The target is the HTH iclR-type domain-containing protein from Porphyrobacter sp. CACIAM 03H1.

Target sequence: MINDLHRAAQSSGSYAAVNDSSYADDACLEAAKMLQAQRQKRFSYFSNRAMFTDLCWDILLCLFIGDAEARSASLGELSGAANCSPSTALRWLNVLVEEGIVRIVNHSEHVPEIGVALSAQGHSTMRRYLIDVATDSAPAMQP

Starting minibinder: PPRPTREQYEKIVRWKERMMREIEEEAARKAGEPGAEEEFEENMEALERIYEAMMRQYMEAVAAAAAA

This is the structural model for those sequences.
């Protein structure tokens, strides 16, 4: 009984996956290829090199998620999501506004924050990219 | 569609003033570090450009409300 619970806990945890190095190595290779392909696909949808920084990309993902949840984001929320200072987030926001990917919105009637959201162009571009990524990553499902 | 209000205008101004203070305080903390002066100027330029965009958007909304 105790051995069965211990084995079940080990089997349901990642410990069993770690001990099977052949399957874990294959999964890591597939994950690395997937991540590399996702990063490279950005070149097909975004031409400005500034769009490829980790901070800028985190901001774009945060805004896309927020739009799907019917909300805008404050500058403070973006700096938190990108793990950067508000001034750093402001510099990237300026780049994204100049590129027409992001727009400023009135987030609320109450100070102290501004609101940020994807523009129609930015949303369309992100959506096309994300559909492409999702299609490439989807496992084949056959009846 | 609602007309832009004086309160919305004042919010933009107060936000800019707060961000200016934050950028200045950050620059003070980094005083003497390599690149600190350039970073301060870049931050202030980014703030000014965003402020100008916010005010342009506000003024466009005022004009649109007046034309309706």
């Amino acid at each position: 009984m105790i051995n069965d619970l211990h084995r079940a806990a080990q089997s349901s945890g990642s410990y069993a996956a770690v001990n099977d190095s052949s399957y874990a190595d294959d999964a890591c290779l597939e994950a690395a290829k997937m991540l590399q392909a996702q990063r490279q696909k950005r070149f097909s949808y975004f031409s400005n090199r500034a769009m490829f920084t980790d901070l800028c990309w985190d901001i774009l993902l945060c805004l896309f998620i927020g739009d799907a949840e019917a909300r805008s984001a404050s500058l403070g929320e973006l700096s938190g999501a990108a793990n950067c200072s508000p001034s750093t987030a402001l510099r990237w926001l300026n780049v994204l506004v100049e590129e027409g990917i992001v727009r400023i919105v009135n987030h609320s009637e109450h100070v102290p924050e501004i609101g940020v959201a994807l523009s129609a162009q930015g949303h369309s571009t992100m959506r096309r990219y994300l559909i492409d990524v999702a299609t490439d990553s989807a496992p084949a499902m056959q009846p | 569609p609602p007309r832009p209000t004086r309160e919305q205008y004042e919010k933009i101004v107060r936000w800019k003033e707060r961000m200016m203070r934050e950028i200045e305080e950050e620059a003070a903390r980094k005083a003497g570090e390599p690149g600190a002066e350039e970073e301060f100027e870049e931050n202030m330029e980014a703030l000014e450009r965003i402020y100008e965009a916010m005010m342009r958007q506000y003024m466009e909304a005022v004009a649109a409300a007046a034309a309706a």

All structures and binding changes here are computed predictions, not measurements.

## Round 1: L47M+R49K

The starting design is the first reference, and both mutations fall in its second helix. Binder L47 rests against target L90, while binder R49 touches target N94 and forms a salt bridge with E98.

Predicted affinity is maintained, so the reference stays. M47 and K49 keep the same partners, probably because one remains hydrophobic and the other positive. Binder Q8 also picks up hydrogen bonds to target N106, with no net benefit.

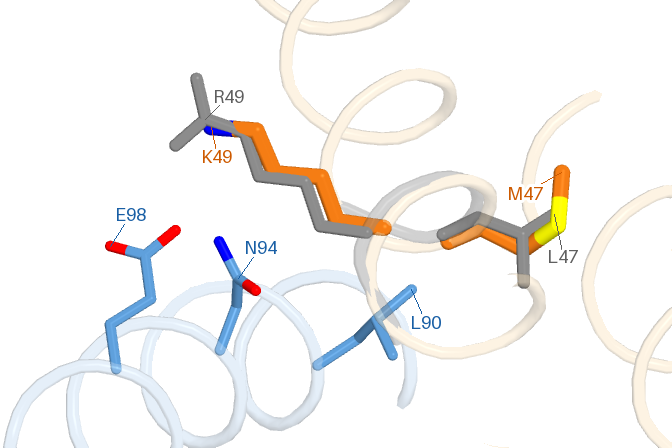
R49K and L47M near target L90, N94 and E98, with old side chains in gray, new ones in orange and target residues in blue. In every panel, a dashed line is a polar contact in that particular model; some don't hold up in repeat predictions, and the text doesn't count them.

## Round 2: R18L+E26W

In the binder's first helix, R18 lies against target P112 and hydrogen-bonds to its backbone. Binder E26 hydrogen-bonds to target S87.

With these mutations, predicted binding drops sharply and the binder cannot be placed reliably. Trading polar side chains for hydrophobic ones likely costs both hydrogen bonds, but neither mutation can be blamed individually.

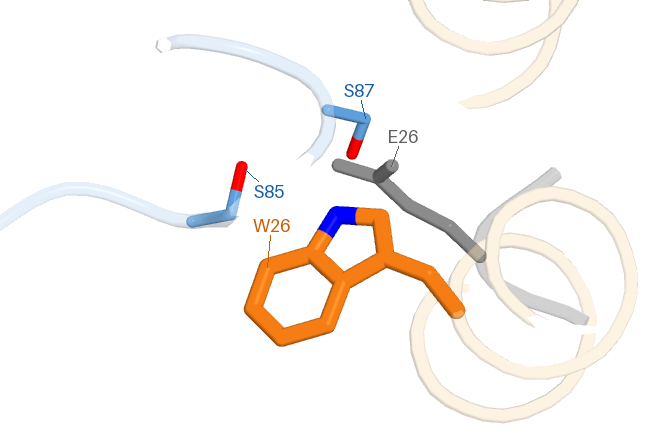
E26W with target S85 and S87.

## Round 3: E26D+N43H+A46G

Binder E26 bonds to target S87. On the second helix, N43 touches target S87 and R91, hydrogen-bonding to the latter, and A46 nestles against target L90 and R91.

This variant is expected to bind far more weakly than the reference, and its position is uncertain. Aspartate shortens the reach, histidine adds bulk, and glycine removes a methyl group while loosening the helix. Any of these could contribute.

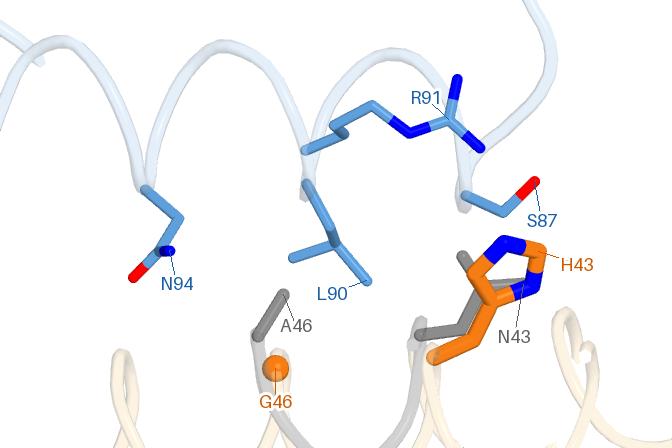
N43H and A46G with target S87, L90, R91 and N94.

## Round 4: L47R

Binder L47, which makes a hydrophobic contact with target L90, becomes arginine.

The computed affinity is much lower, and no dependable binding arrangement emerges. This mutation acts alone, and a plausible explanation is that it forces a charge against a nonpolar patch.

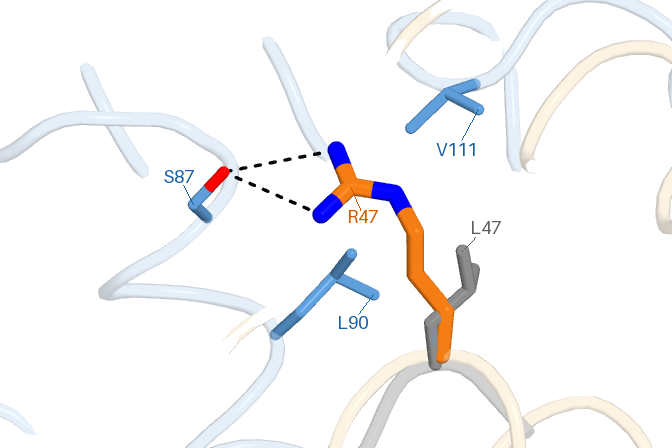
L47R with target S87, L90 and V111.

## Round 5: I50H

Binder I50, midway along the second helix, sits against L90, L93 and N94 of a target helix.

Versus the reference, I50H is predicted to be by far the weaker binder, with no trustworthy placement. A flat, polar ring is probably a poor substitute for a branched hydrocarbon beside the target's leucines.

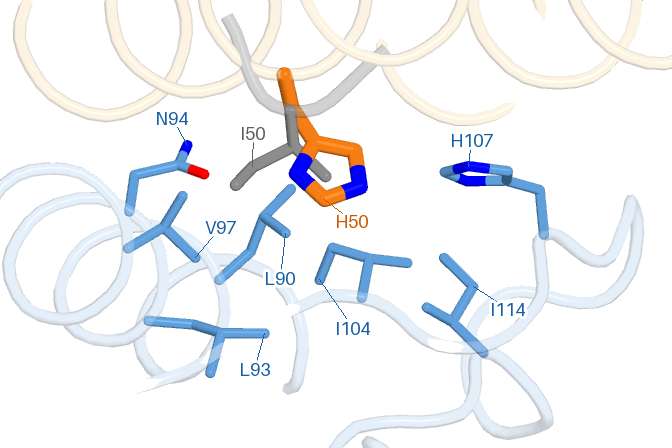
I50H with target residues including L90, L93, N94 and I104.

## Round 6: K11R+L47R+R49E

Binder K11, in the first helix, touches target V111 and hydrogen-bonds to the backbone of S108. Binder L47 covers target L90, and R49 meets target N94 and E98.

The modelled interface binds far worse, and its geometry is unresolved. L47R alone is enough for such a loss. R49E may add repulsion from target E98, while the effect of K11R is unknown.

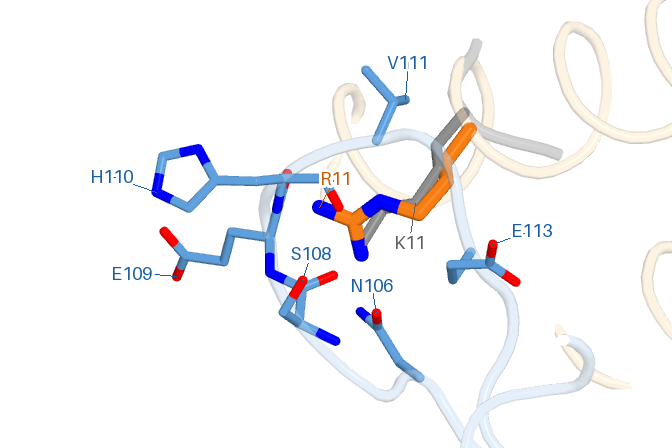
K11R, with the variant overlaid on the earlier design's pose, near target residues including S108, E109 and V111.

## Round 7: R18E+I50P

Binder R18 bonds to the backbone of target P112, and binder I50 contacts target L90, L93 and N94.

Predicted affinity worsens greatly, leaving no credible model of the complex. Proline is the likelier cause, since it disrupts helical hydrogen bonding at a position already sensitive to histidine. This pair cannot reveal what R18E does by itself.

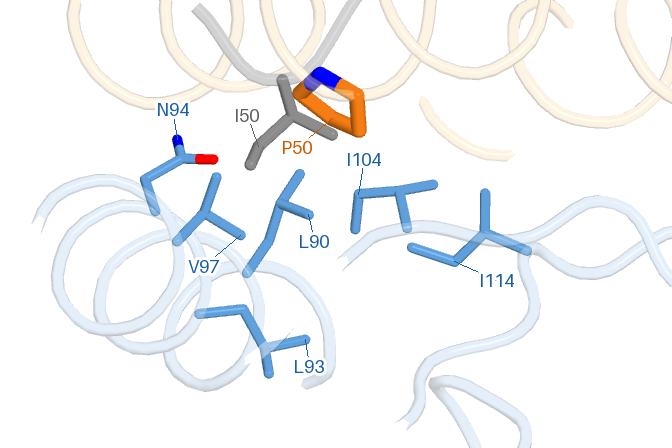
I50P with target residues including L90, L93 and N94.

## Round 8: R18E+E26M+E42K

Binder R18 and E26 hydrogen-bond to target P112 and S87, respectively. E42, on the binder's second helix, only grazes target R91.

Binding is predicted to go down, and the placement is again unreliable. Methionine is a poor hydrogen-bond partner for target S87, and K42 could repel target R91. Every variant that replaces E26 loses ground, though always alongside other mutations.

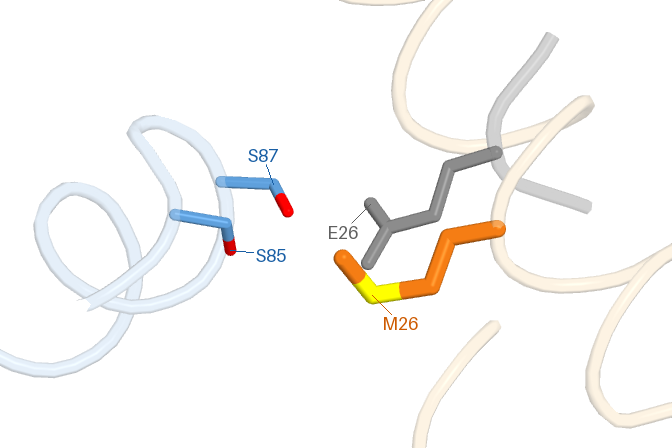
E26M with target S85 and S87.

## Round 9: K11N+Y58W

Binder K11 touches target V111 and bonds to the backbone of S108. Y58, on the binder's second helix, has no lasting contact with the target.

The variant is expected to bind more strongly and becomes the reference. N11 merely brushes target V111, and W58 still has no regular partner. The contacts do not explain the gain, and neither mutation can take sole credit, but the bond to target S108 appears dispensable.

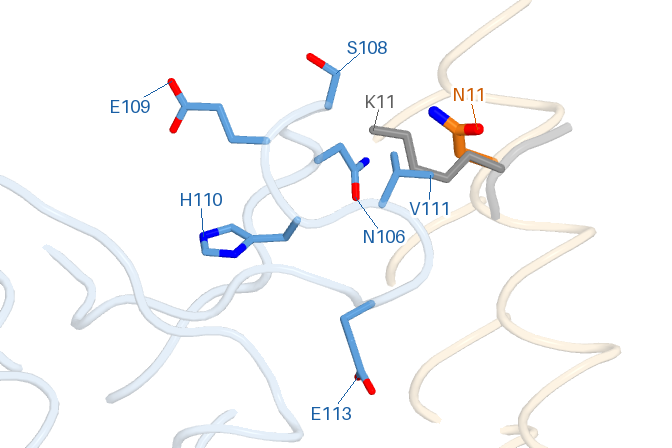
K11N with target residues including S108, E109 and V111.

## Round 10: N43S

In the new reference, binder N43 rests against target S87 and hydrogen-bonds to R91.

The computed affinity is higher, so N43S is carried forward. S43 keeps the hydrogen bond and now lies against target R91. Nearby, binder E26 gains a hydrogen bond to target S85, while binder E39 and A46 pick up packing with target R91 and L90, respectively. The smaller polar side chain probably lets the surfaces settle closer together.

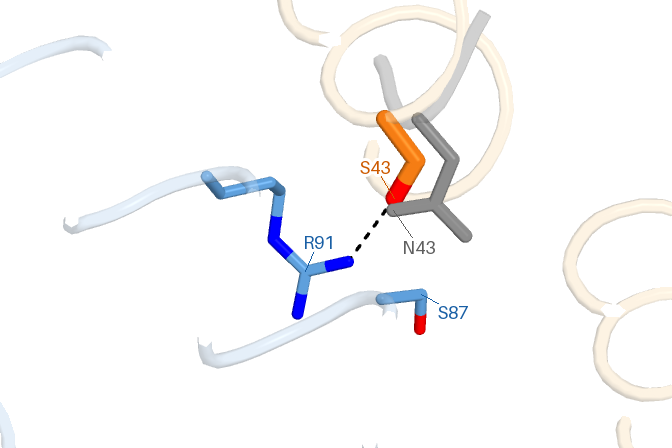
N43S with target S87 and R91.

## Round 11: N11L+L47I

Binder N11 makes only glancing contact with target V111, and binder L47 leans on target L90.

This variant is predicted to be much the weaker binder and is dropped. Yet L11 reaches target P112 and I114, I47 still meets target L90, and binder I23 gains target S87. Binder R18 loses its bond to target P112. Leucine may shift the first helix, or isoleucine's branching may fit poorly, but the contacts do not clearly explain so large a loss.

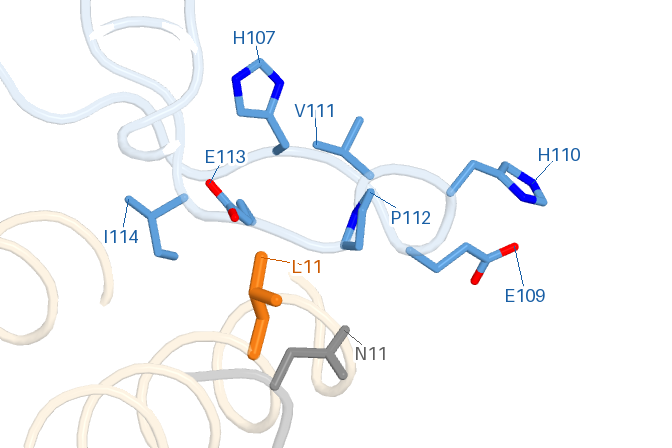
N11L with target residues including V111, P112 and I114.

## Round 12: E7Q+E39L

Binder E7, early in the first helix, has no consistent partner. E39, in the second, lies along target R91 and forms a salt bridge with it.

The modelled interface binds about as well as before, and the reference stands. L39 still touches target R91, whose salt bridge passes to binder E26 as that residue releases target S85. Binder Q7 and T5 both reach target E109. These gains and losses may simply cancel.

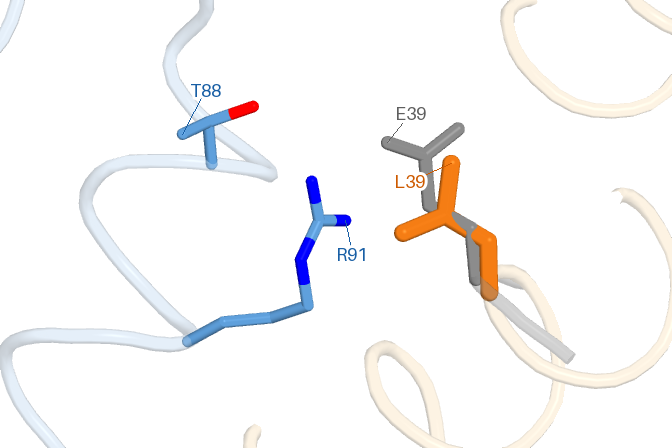
E39L with target T88 and R91.

## Round 13: Q8G+L47S+Q57L

Binder Q8 skims target H107, and L47 contacts target L90. Q57, late in the second helix, lightly touches target I104 and N106.

Predicted affinity worsens, and the mutations are discarded. L57 settles against target I104 and V105, but G8 has no stable contact, S47 hardly reaches target L90, and binder I50 loses target N94. Thinner hydrophobic cover over target L90 is a plausible cause, though it is not isolated.

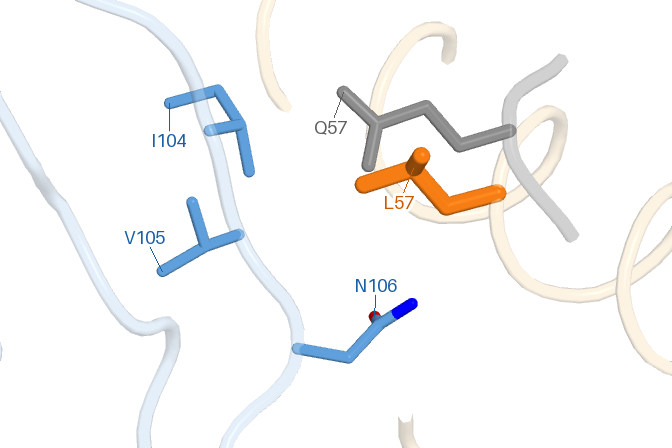
Q57L with target I104, V105 and N106.

## Round 14: R49K

Binder R49 forms a salt bridge with target E98.

With lysine in its place, predicted binding stays flat, so the reference keeps arginine. K49 preserves the bridge and also touches target N94. Either positive side chain seems adequate here.

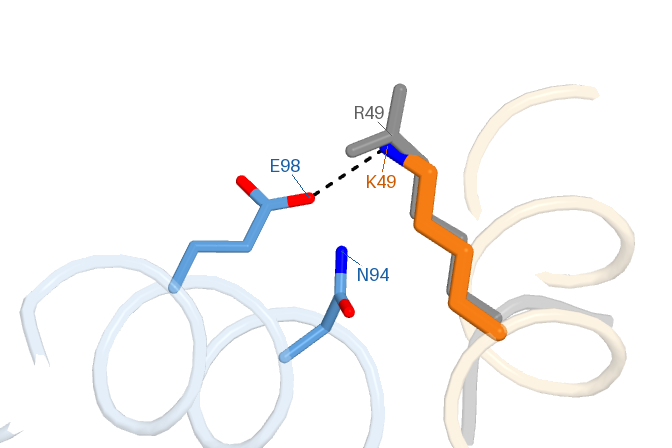
R49K with target N94 and E98.

## Round 15: R18E+E22Y+R49K

Binder R18 bonds to the backbone of target P112, E22 in the same helix just reaches target P86, and R49 pairs with target E98.

The variant is expected to bind more strongly than the reference and replaces it. E18 has only faint contact with target P112, Y22 lies against target P86 and S87, and K49 meets target N94 while keeping its bridge.

Since R49K alone is neutral, the gain probably comes from the first helix. Tyrosine is the leading candidate because aromatic rings pack well against proline, but it is never tested separately. R18E is tolerated here, which suggests that its companion mutations drive the losses in rounds 7 and 8.

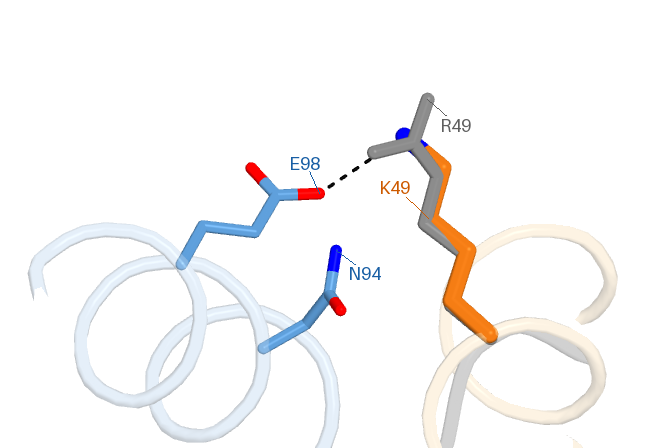
R49K, from the round 15 variant, with target N94 and E98.

## Round 16: L47M+K49L+Q57H

Binder L47 contacts target L90, and K49 meets target N94 and E98. Binder Q57 now hydrogen-bonds to target N106 and the backbone of I104.

The computed affinity is lower, and the reference is retained. The salt bridge and both hydrogen bonds disappear, leaving M47, L49 and H57 only brushing target L90, N94 and N106, respectively. Binder M19 trades target L75 for S87 and L90, and binder I50 loses target N94. As L47M is tolerated in round 1, the lost polar interactions are the likelier cause.

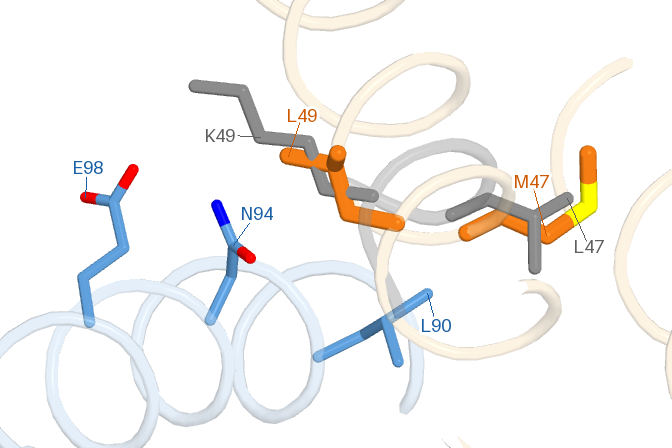
K49L and L47M with target L90, N94 and E98.

## Round 17: W15F+A66L

Binder W15, in the first helix, spans target L90, E113 and I114. A66, near the binder's C-terminus, has no persistent target contact.

The variant is predicted to be an equally good binder and is not adopted. F15 keeps target I114 and takes over L75 from binder M19, while L66 remains unengaged. A smaller aromatic ring apparently serves this hydrophobic patch too.

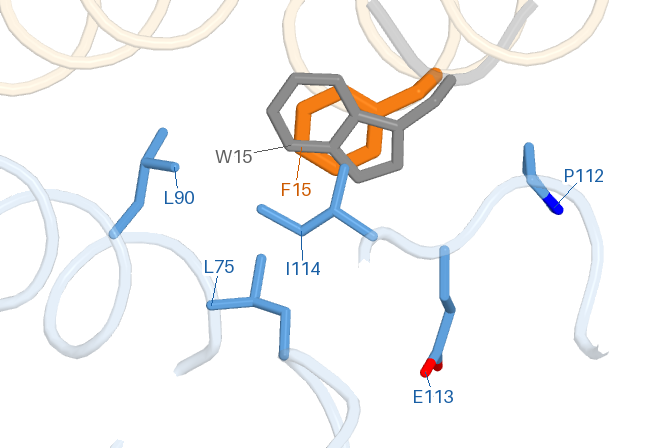
W15F with target L75, L90, P112, E113 and I114.

## Round 18: R3P

Binder R3 sits in the N-terminal loop, with no sustained target contact.

The modelled interface binds much the same, and the reference is unchanged. P3 also stays clear of the target. Proline is probably harmless here because it interrupts neither a helix nor the interface.

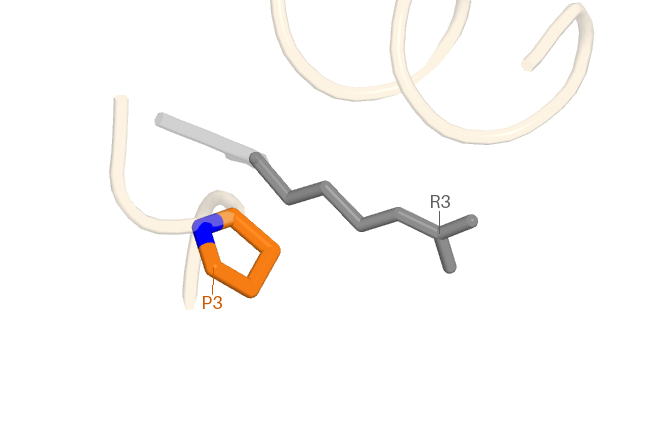
R3P, with no target residue near enough to be drawn.

## The resulting design

The best design is the round 15 variant, carrying K11N+R18E+E22Y+N43S+R49K+Y58W. It has a confidently modelled interface and is predicted to bind far better than the starting design.

Final sequence: PPRPTREQYENIVRWKEEMMRYIEEEAARKAGEPGAEEEFEESMEALEKIYEAMMRQWMEAVAAAAAA

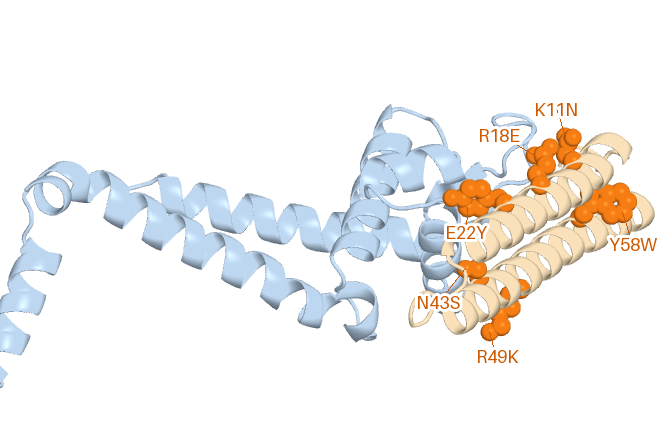
The final complex, with the target in pale blue, the binder in pale orange and side chains that differ from the start as orange spheres.

## What this target wants

The predictions favor hydrophobic cover over target L75, P86, L90, L93, I104 and I114. Binder W15, M19, A46, L47, I50 and M54 supply it. Leucine at 47 and isoleucine at 50 have the clearest support, while position 15 appears to accept phenylalanine as well. Tyrosine at 22 extends the cover across target P86 and S87 and is part of a favored combination.

Around this core, the predictions favor a small polar serine at binder position 43 for target R91, and lysine or arginine at 49 for target E98. With less direct evidence, they support keeping binder E26 for target S87 and Q57 for target I104 and N106. Binder E39 also pairs with target R91 but seems replaceable, as do the original basic residues at 11 and 18.

The predictions argue most clearly against arginine at binder position 47 and histidine at 50. Proline or glycine within the contacting helices, and removal of the positive charge at 49, also accompany predicted losses, though only in combination with other mutations.